The target was NudL, a putative Nudix hydrolase from bacteria. Its binding site lay mostly on β-strands, which offered a patch of aromatic and aliphatic side chains bordered by loops carrying acidic residues.

Target sequence: MTSPGETSARENNLSPYSASDLRRRAAGTLLPDVPDGIFEPDQRSSRGDHELNPETGADGARDQIDRPAAVLIPVVDREPEATVLFTQRTDHLPNHAGQISFPGGKIEESDAGPRAAALRETEEEIGLASSLISPLGFLDIYQTGTGFRIAPMLGIVSAGFTLQPDPTEVADVFEVPLRFLMTVENHHKHSLFWRGRDRLYYAIPYGDRYIWGATAGIIRVLFERLYRKC

Starting design, a helical minibinder of 82 residues: SSKDIYDKIDPEIYRKLKRYMKAFEENGEVTDEAVDYVRYLMEDEGLSPYQIMNKSQLVAKYNGYTPEFHAKFLGAVMRRVQ

This is the structural model for those sequences.
Amino acid sequence: MTSPGETSARENNLSPYSASDLRRRAAGTLLPDVPDGIFEPDQRSSRGDHELNPETGADGARDQIDRPAAVLIPVVDREPEATVLFTQRTDHLPNHAGQISFPGGKIEESDAGPRAAALRETEEEIGLASSLISPLGFLDIYQTGTGFRIAPMLGIVSAGFTLQPDPTEVADVFEVPLRFLMTVENHHKHSLFWRGRDRLYYAIPYGDRYIWGATAGIIRVLFERLYRKC
Amino acid sequence: SSKDIYDKIDPEIYRKLKRYMKAFEENGEVTDEAVDYVRYLMEDEGLSPYQIMNKSQLVAKYNGYTPEFHAKFLGAVMRRVQ
Repeated sequence: MTSPGETSARENNLSPYSASDLRRRAAGTLLPDVPDGIFEPDQRSSRGDHELNPETGADGARDQIDRPAAVLIPVVDREPEATVLFTQRTDHLPNHAGQISFPGGKIEESDAGPRAAALRETEEEIGLASSLISPLGFLDIYQTGTGFRIAPMLGIVSAGFTLQPDPTEVADVFEVPLRFLMTVENHHKHSLFWRGRDRLYYAIPYGDRYIWGATAGIIRVLFERLYRKC
Repeated sequence: SSKDIYDKIDPEIYRKLKRYMKAFEENGEVTDEAVDYVRYLMEDEGLSPYQIMNKSQLVAKYNGYTPEFHAKFLGAVMRRVQ
């Protein structure tokens, strides 16, 4: 049998798009638990819908008040490659077409911070216990064109969980392969005329799911921070 | 199958959007009827832009249209609805 030293040299070849590989990529790269600026109304984020829509970069001129929010990017530790878990919001009509997003919501004053908010909202919306989530840290604050400042927390979720989606908030929960989301060719750029102007957005079609807008924008940030070749 | 789509989208919405997309494909322009219907869905039925996007993308996919075609169709409709 080969010596431990020879075997150790080969142990550094982690399976691409595994949760272990994600943890390695995130080490020393993500922002601390309390991202600067999430609670400062005058703080500008480098990431957001304004990257595709420069006219929205003057959000103060549009009289918008950005509300602090936090989301969990739940990377499920599946073999051989991880997935990312998404929610589809309820539609109070008989149709299933609702917004696809990460679990999360407004940061409340009673929350200890963005991490606590992301974990609380996740458990409330889909019943995923925080004990099954290993936080890795935050991506850049993402500013939406709709008045939110989002702190996206990356976390690894132990497989084998049981979900209890809140039917008043969530119509469906589904998973998308991490490899698919980190494949830049799947990040489409389209425009939609809305509220008096053409607005560019990212879209990631996956089967019958259409992930777009801020959620796709955050996936793009994840790709650029951890998976883009330099 | 078409039966699976009716579990995901109202059959009337499906049939009308399918017809409007075919007209757009054939003529290169969205019809007044398409614009009026989408306005009706948004103003009278209260559908959000997210709901319109998701429904129309699903209809486009089930009828073999590309995401690029869908984006052109919906962009043209929404420019006139606004």

All structures and binding outcomes described here were predicted by computation, and none was measured. Each variant was made from the working design, meaning the highest-ranked sequence at that point, and was compared with it. Residues cited with numbers up to 82 belong to the binder, and all those with higher numbers to the target. The starting design faced the target mainly through helices 4 and 5.

The first variant combined Y to M at position 62 with A to K at position 71. On helix 4, Y62 had rested against target D208 and hydrogen-bonded to it, while A71 on helix 5 had touched target H190. The pair was predicted to weaken binding and was not kept. The variant could not be placed reliably on the target, so its contacts were unknown. Loss of the tyrosine hydroxyl or crowding by the long lysine may have been responsible.

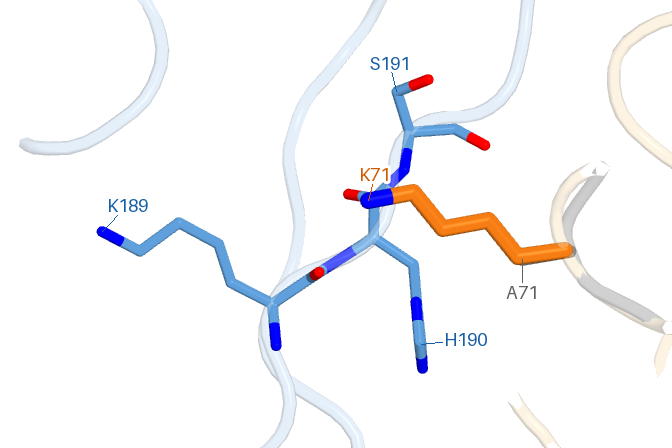
A to K at position 71, overlaid on the earlier design's pose, with the old side chain in gray, the new one in orange and target K189, H190 and S191 in blue. Throughout, dashed lines are the polar contacts of just the one model drawn; the discussion ignores those that don't recur across predictions.

The replacement L to F at position 47 altered a loop residue that had no consistent contact with the target. Predicted binding was essentially unchanged, and the leucine stayed. The phenylalanine also found no lasting partner, which probably explained why its larger surface added nothing.

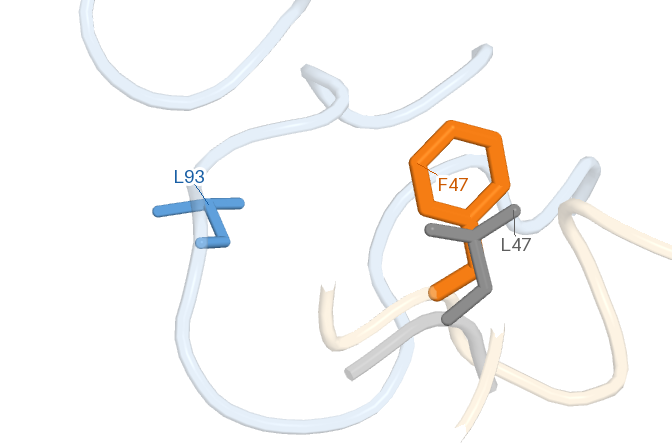
L to F at position 47, shown with target L93.

Next, M to F at position 53 was paired with E to T at position 68. M53 on helix 4 had nestled among target Y201, Y210 and W212, whereas E68 on helix 5 had only grazed H188 and H190. The changes were predicted to weaken binding and were discarded. No dependable model of the complex emerged. A rigid ring may have fitted the aromatic cluster less readily than a flexible methionine, but the two replacements were not tested separately.

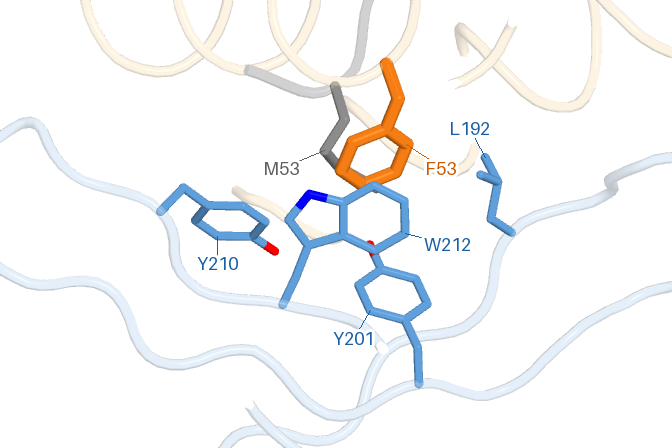
M to F at position 53, with target L192, Y201, Y210 and W212.

Near the start of helix 4, P to L at position 49 changed a residue that had lain against target W194. This was predicted to strengthen binding greatly, and the variant became the working design. L49 kept the W194 contact and also reached L192 and W212, while binder H70 came to rest on target Y210. The leucine probably filled a hydrophobic space that the compact proline had left partly open.

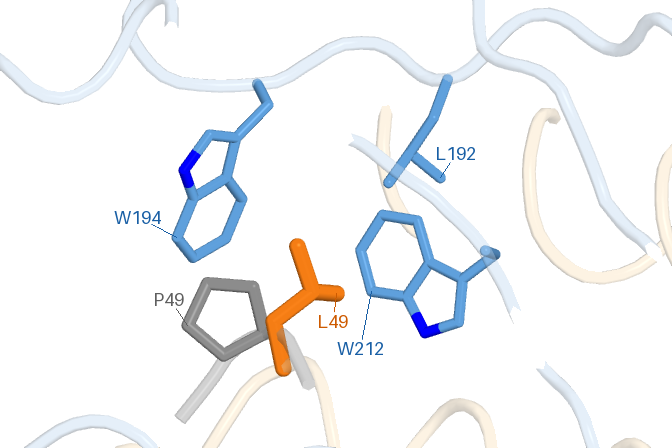
P to L at position 49, with target L192, W194 and W212.

The following variant carried Q to Y at position 57 and L to I at position 74. Q57 on helix 4 had contacted target Y210, and L74 on helix 5 had contacted target L192. Together the replacements were predicted to strengthen binding, and both were carried forward. Y57 spread across P205, D208, R209 and Y210 and hydrogen-bonded to the G207 backbone, whereas I74 only brushed L192. Binder Y50 also gained a hydrogen bond to target H96. The new tyrosine, offering both a broad ring and a polar tip, seemed the likelier contributor, although no variant isolated it.

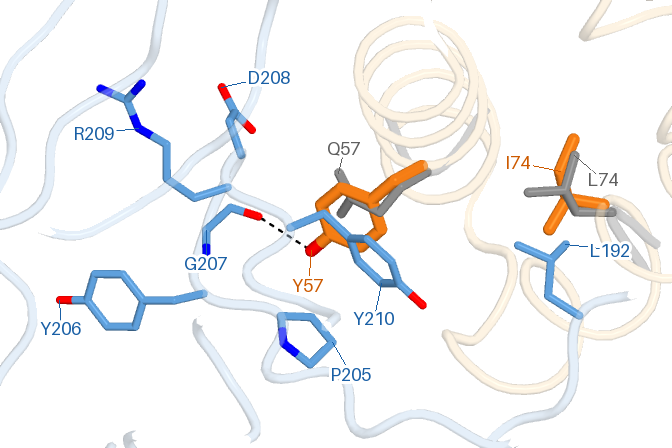
Q to Y at position 57 and L to I at position 74, with target L192 and P205 through Y210.

On helix 5, H to F at position 70 replaced the histidine that leaned on target Y210. Modelled binding stayed about the same, so H70 was retained. F70 met the same tyrosine, suggesting that either ring could serve. Elsewhere, small gains in packing came with losses that included the hydrogen bonds from binder Y50 to target H96 and from binder E68 to target H188.

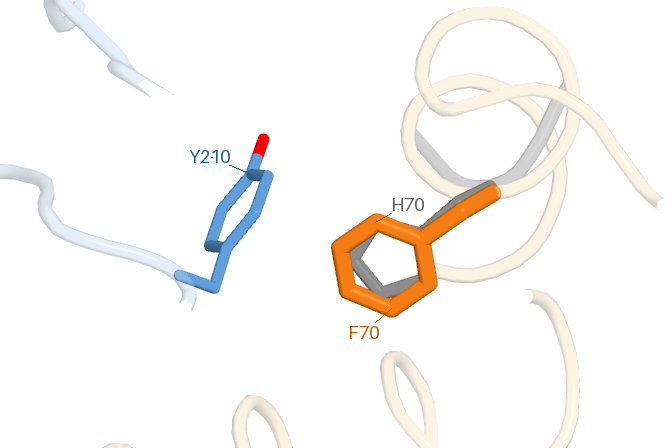
H to F at position 70, with target Y210.

At the binder's C-terminus, Q to R at position 82 changed a residue that had touched target F193 and W194. The replacement had little effect on predicted binding and was not adopted. R82 kept only the F193 contact and formed no salt bridge, so its charge apparently went unused.

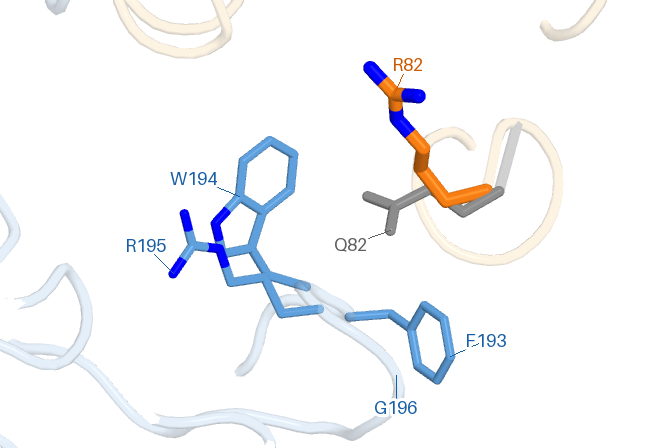
Q to R at position 82, with target F193, W194, R195 and G196.

Another variant joined S to W at position 48 with Q to K at position 51. S48, in the loop before helix 4, had hydrogen-bonded to the backbone of target A97. Q51 had lain against A97 and D91, hydrogen-bonding to both the side chain and backbone of the aspartate. The combination was predicted to weaken binding and was set aside. W48 made only glancing contact with P94 and A97, and K51 stayed beside D91 and A97 without a hydrogen bond or salt bridge. Losing the original polar pairings probably cost more than was recovered through new bonds from binder Y50 and N54.

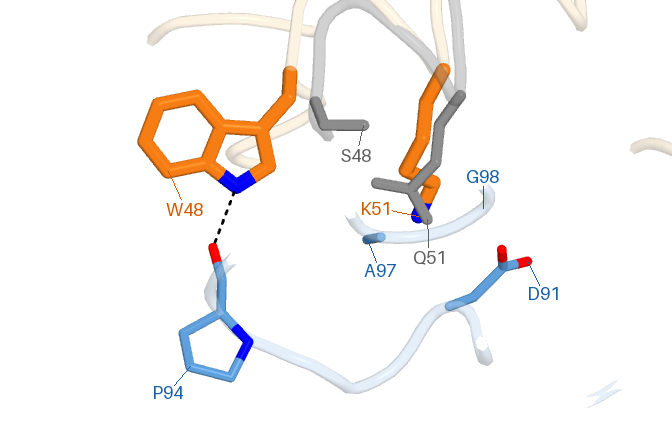
S to W at position 48 and Q to K at position 51, with target D91, P94, A97 and G98.

Toward opposite ends of helix 5, P to T at position 67 accompanied R to M at position 79. P67 had touched target H188 and P205, and R79 had rested on F193 while forming a salt bridge with D198. Predicted binding scarcely moved, and the working design stood. T67 still met P205 and M79 still met F193, which suggested that the lost salt bridge contributed little.

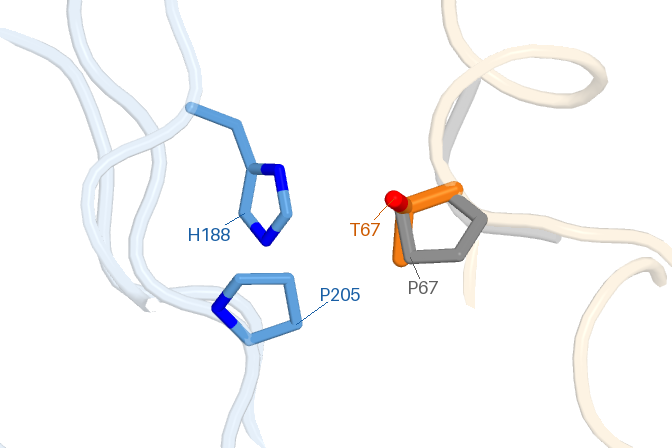
P to T at position 67, with target H188 and P205.

N to R at position 27 was then tested with K to R at position 61. N27 on helix 2 had no regular target partner, while K61 on helix 4 had touched target G207 and formed a salt bridge with D208. Binding was expected to be similar, and neither replacement was kept. R27 remained uninvolved, and R61 preserved both interactions while adding a hydrogen bond to the G207 backbone. Either long, positive side chain appeared to suit this acidic loop.

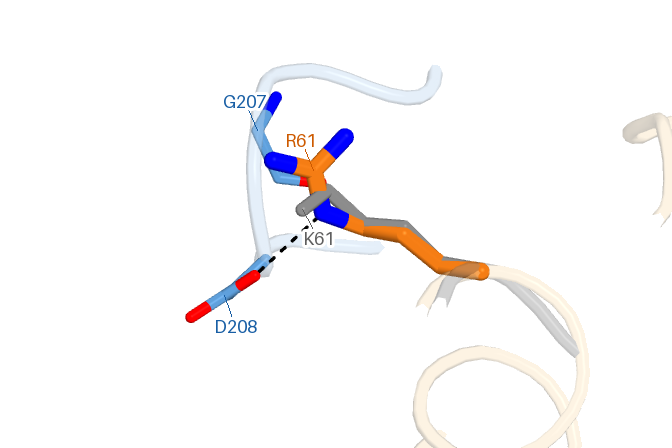
K to R at position 61, with target G207 and D208.

A further variant made the replacements K to N at position 61 and A to L at position 71. The lysine had engaged target G207 and D208, and the alanine had sat against H190. This pair was predicted to weaken binding severely and was rejected. N61 hydrogen-bonded to D208 and the G207 backbone but could not form the salt bridge, while L71 remained on H190. Binder S48 and Y50 lost their hydrogen bonds to target A97 and H96, respectively, though other contacts appeared. The missing charge, the added bulk or both may have shifted how the binder was seated.

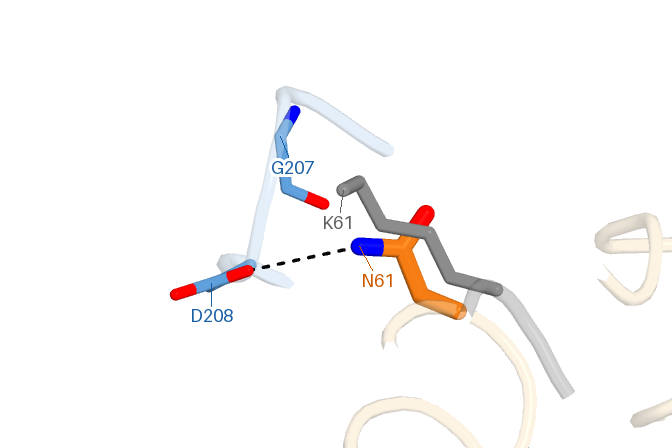
K to N at position 61, with target G207 and D208.

With L to I at position 49, an isomer took the place of the leucine lodged among target L192, W194 and W212. Computed binding was comparable, and L49 remained. The isoleucine reached all three residues, implying that hydrophobic bulk mattered more here than the position of the branch.

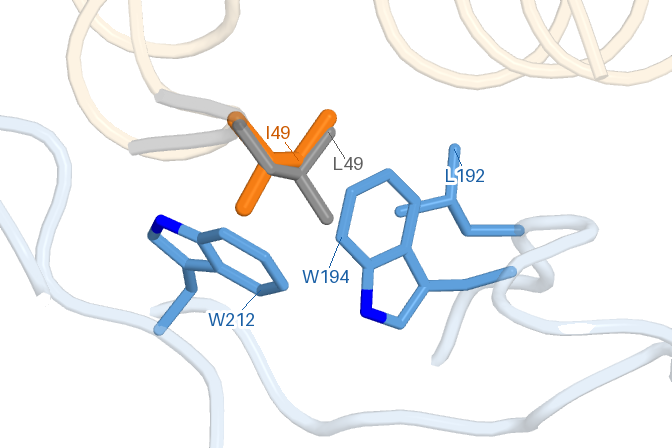
L to I at position 49, with target L192, W194 and W212.

On helix 4, Y to M at position 57 was combined with K to T at position 61. Y57 had covered target P205 and D208 through Y210 and bonded to the G207 backbone, while K61 had touched G207 and paired with D208. The replacements were predicted to weaken binding, and both were dropped. M57 retained only P205 and Y210, and T61 hardly reached G207. A looser hold on the G207–D208 loop was the likely cause, though the share of each change was unresolved.

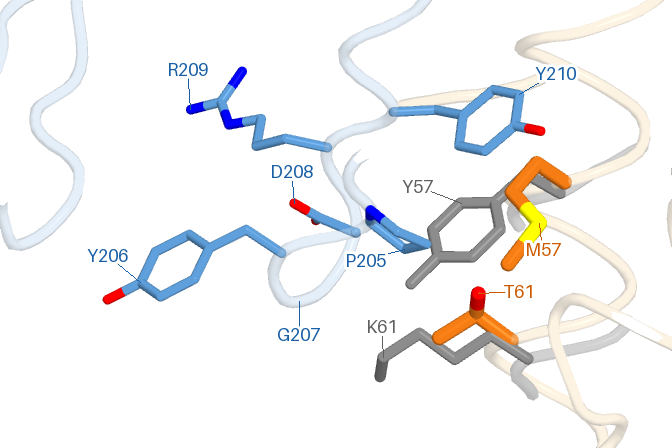
Y to M at position 57 and K to T at position 61, with target P205 through Y210.

G to A at position 75 added a methyl group where helix 5 had just skimmed target S191 and L192. No appreciable change in binding was predicted, and the glycine was kept. The alanine made the same faint contacts and seemed small enough to be accommodated.

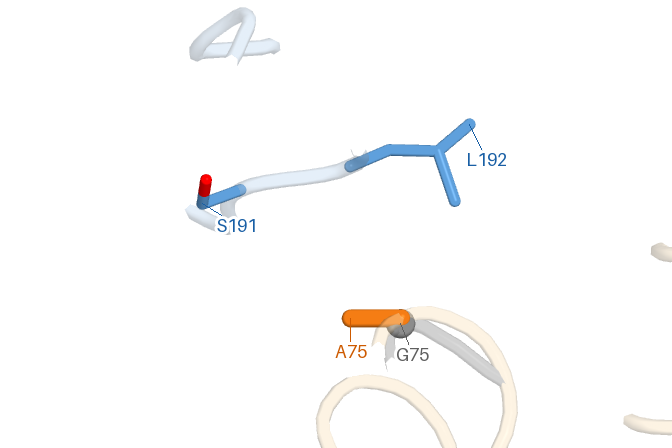
G to A at position 75, with target S191 and L192.

The single replacement A to M at position 71 lengthened the side chain facing target H190. It was predicted to weaken binding and was not carried forward. M71 touched H188 and Y210 as well as H190, so the contacts alone did not explain the result. All the variants with a larger residue here, whether lysine, leucine or methionine, had ranked lower, suggesting that helix 5 needed a small side chain to sit close to the target strand.

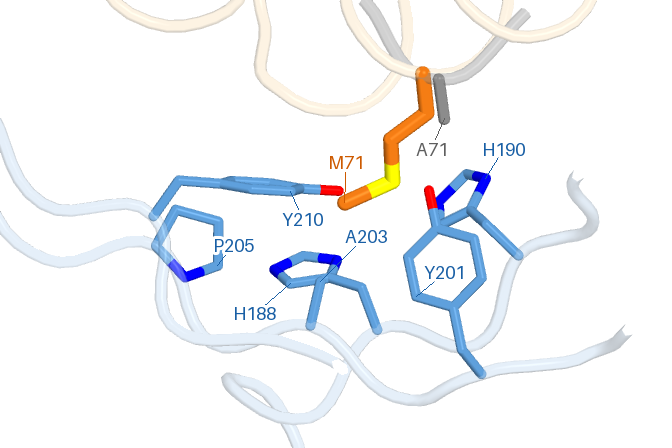
A to M at position 71, with target H188, H190, Y201, A203, P205 and Y210.

G to I at position 75 put a branched side chain where the glycine had lightly met target S191 and L192. The change was predicted to weaken binding, leaving the working design as it was. I75 pressed against H190 and S191. Since alanine had been tolerated, the gap probably had room for a methyl group but not for isoleucine.

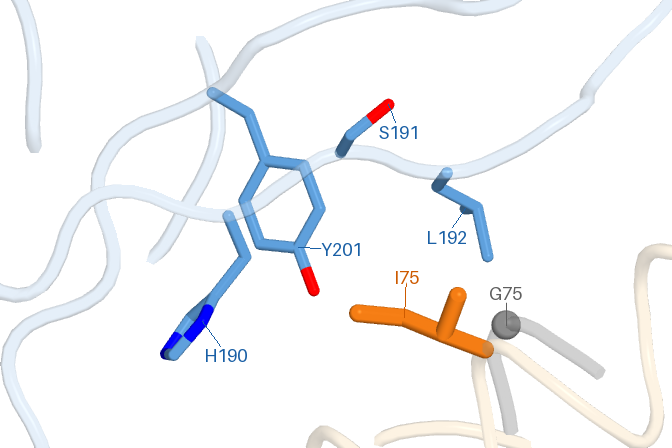
G to I at position 75, with target H190, S191, L192 and Y201.

Further along helix 5, M to F at position 78 replaced a methionine lying across target L192 and W194. Predicted binding held roughly level, and M78 was retained. The phenylalanine had the same partners, so this surface appeared to accept either hydrophobic side chain.

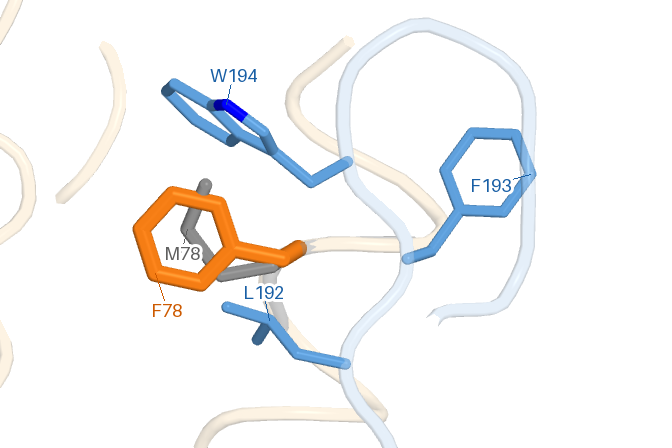
M to F at position 78, with target L192, F193 and W194.

The best design overall carried P to L at position 49, Q to Y at position 57 and L to I at position 74. Together these were predicted to strengthen binding greatly over the start, and the interface was modelled with confidence.

Final sequence: SSKDIYDKIDPEIYRKLKRYMKAFEENGEVTDEAVDYVRYLMEDEGLSLYQIMNKSYLVAKYNGYTPEFHAKFIGAVMRRVQ

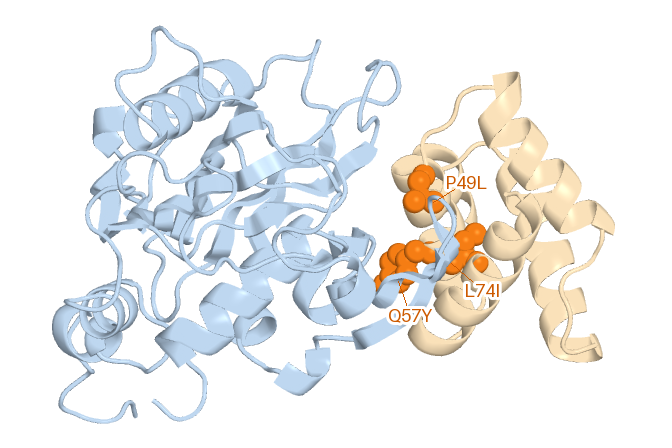
The whole final complex, with the target in pale blue, the binder in pale orange and the side chains that differ from the start as orange spheres.

Taken together, the predictions favored a binder whose helix 4 covered the target's hydrophobic patch and held the loops beside it. The patch was best served by leucine or isoleucine at position 49, against target L192, W194 and W212, alongside methionine at 53 and methionine or phenylalanine at 78. Around target G207 and D208, the preferred designs had tyrosines at 57 and 62 and lysine or arginine at 61. Near target D91 through Q99, they kept hydrogen bonds from binder S48, Y50, Q51 and N54. Support for positions 48, 51, 53, 57, 61 and 62 came only from paired replacements, and positions 50 and 54 were never varied.

On helix 5, the predictions favored alanine at 71 and glycine or alanine at 75. They argued against bulk at either position, even when it added contacts, and against combinations that removed the positive charge at 61 or the hydrogen bonds from 48 and 51.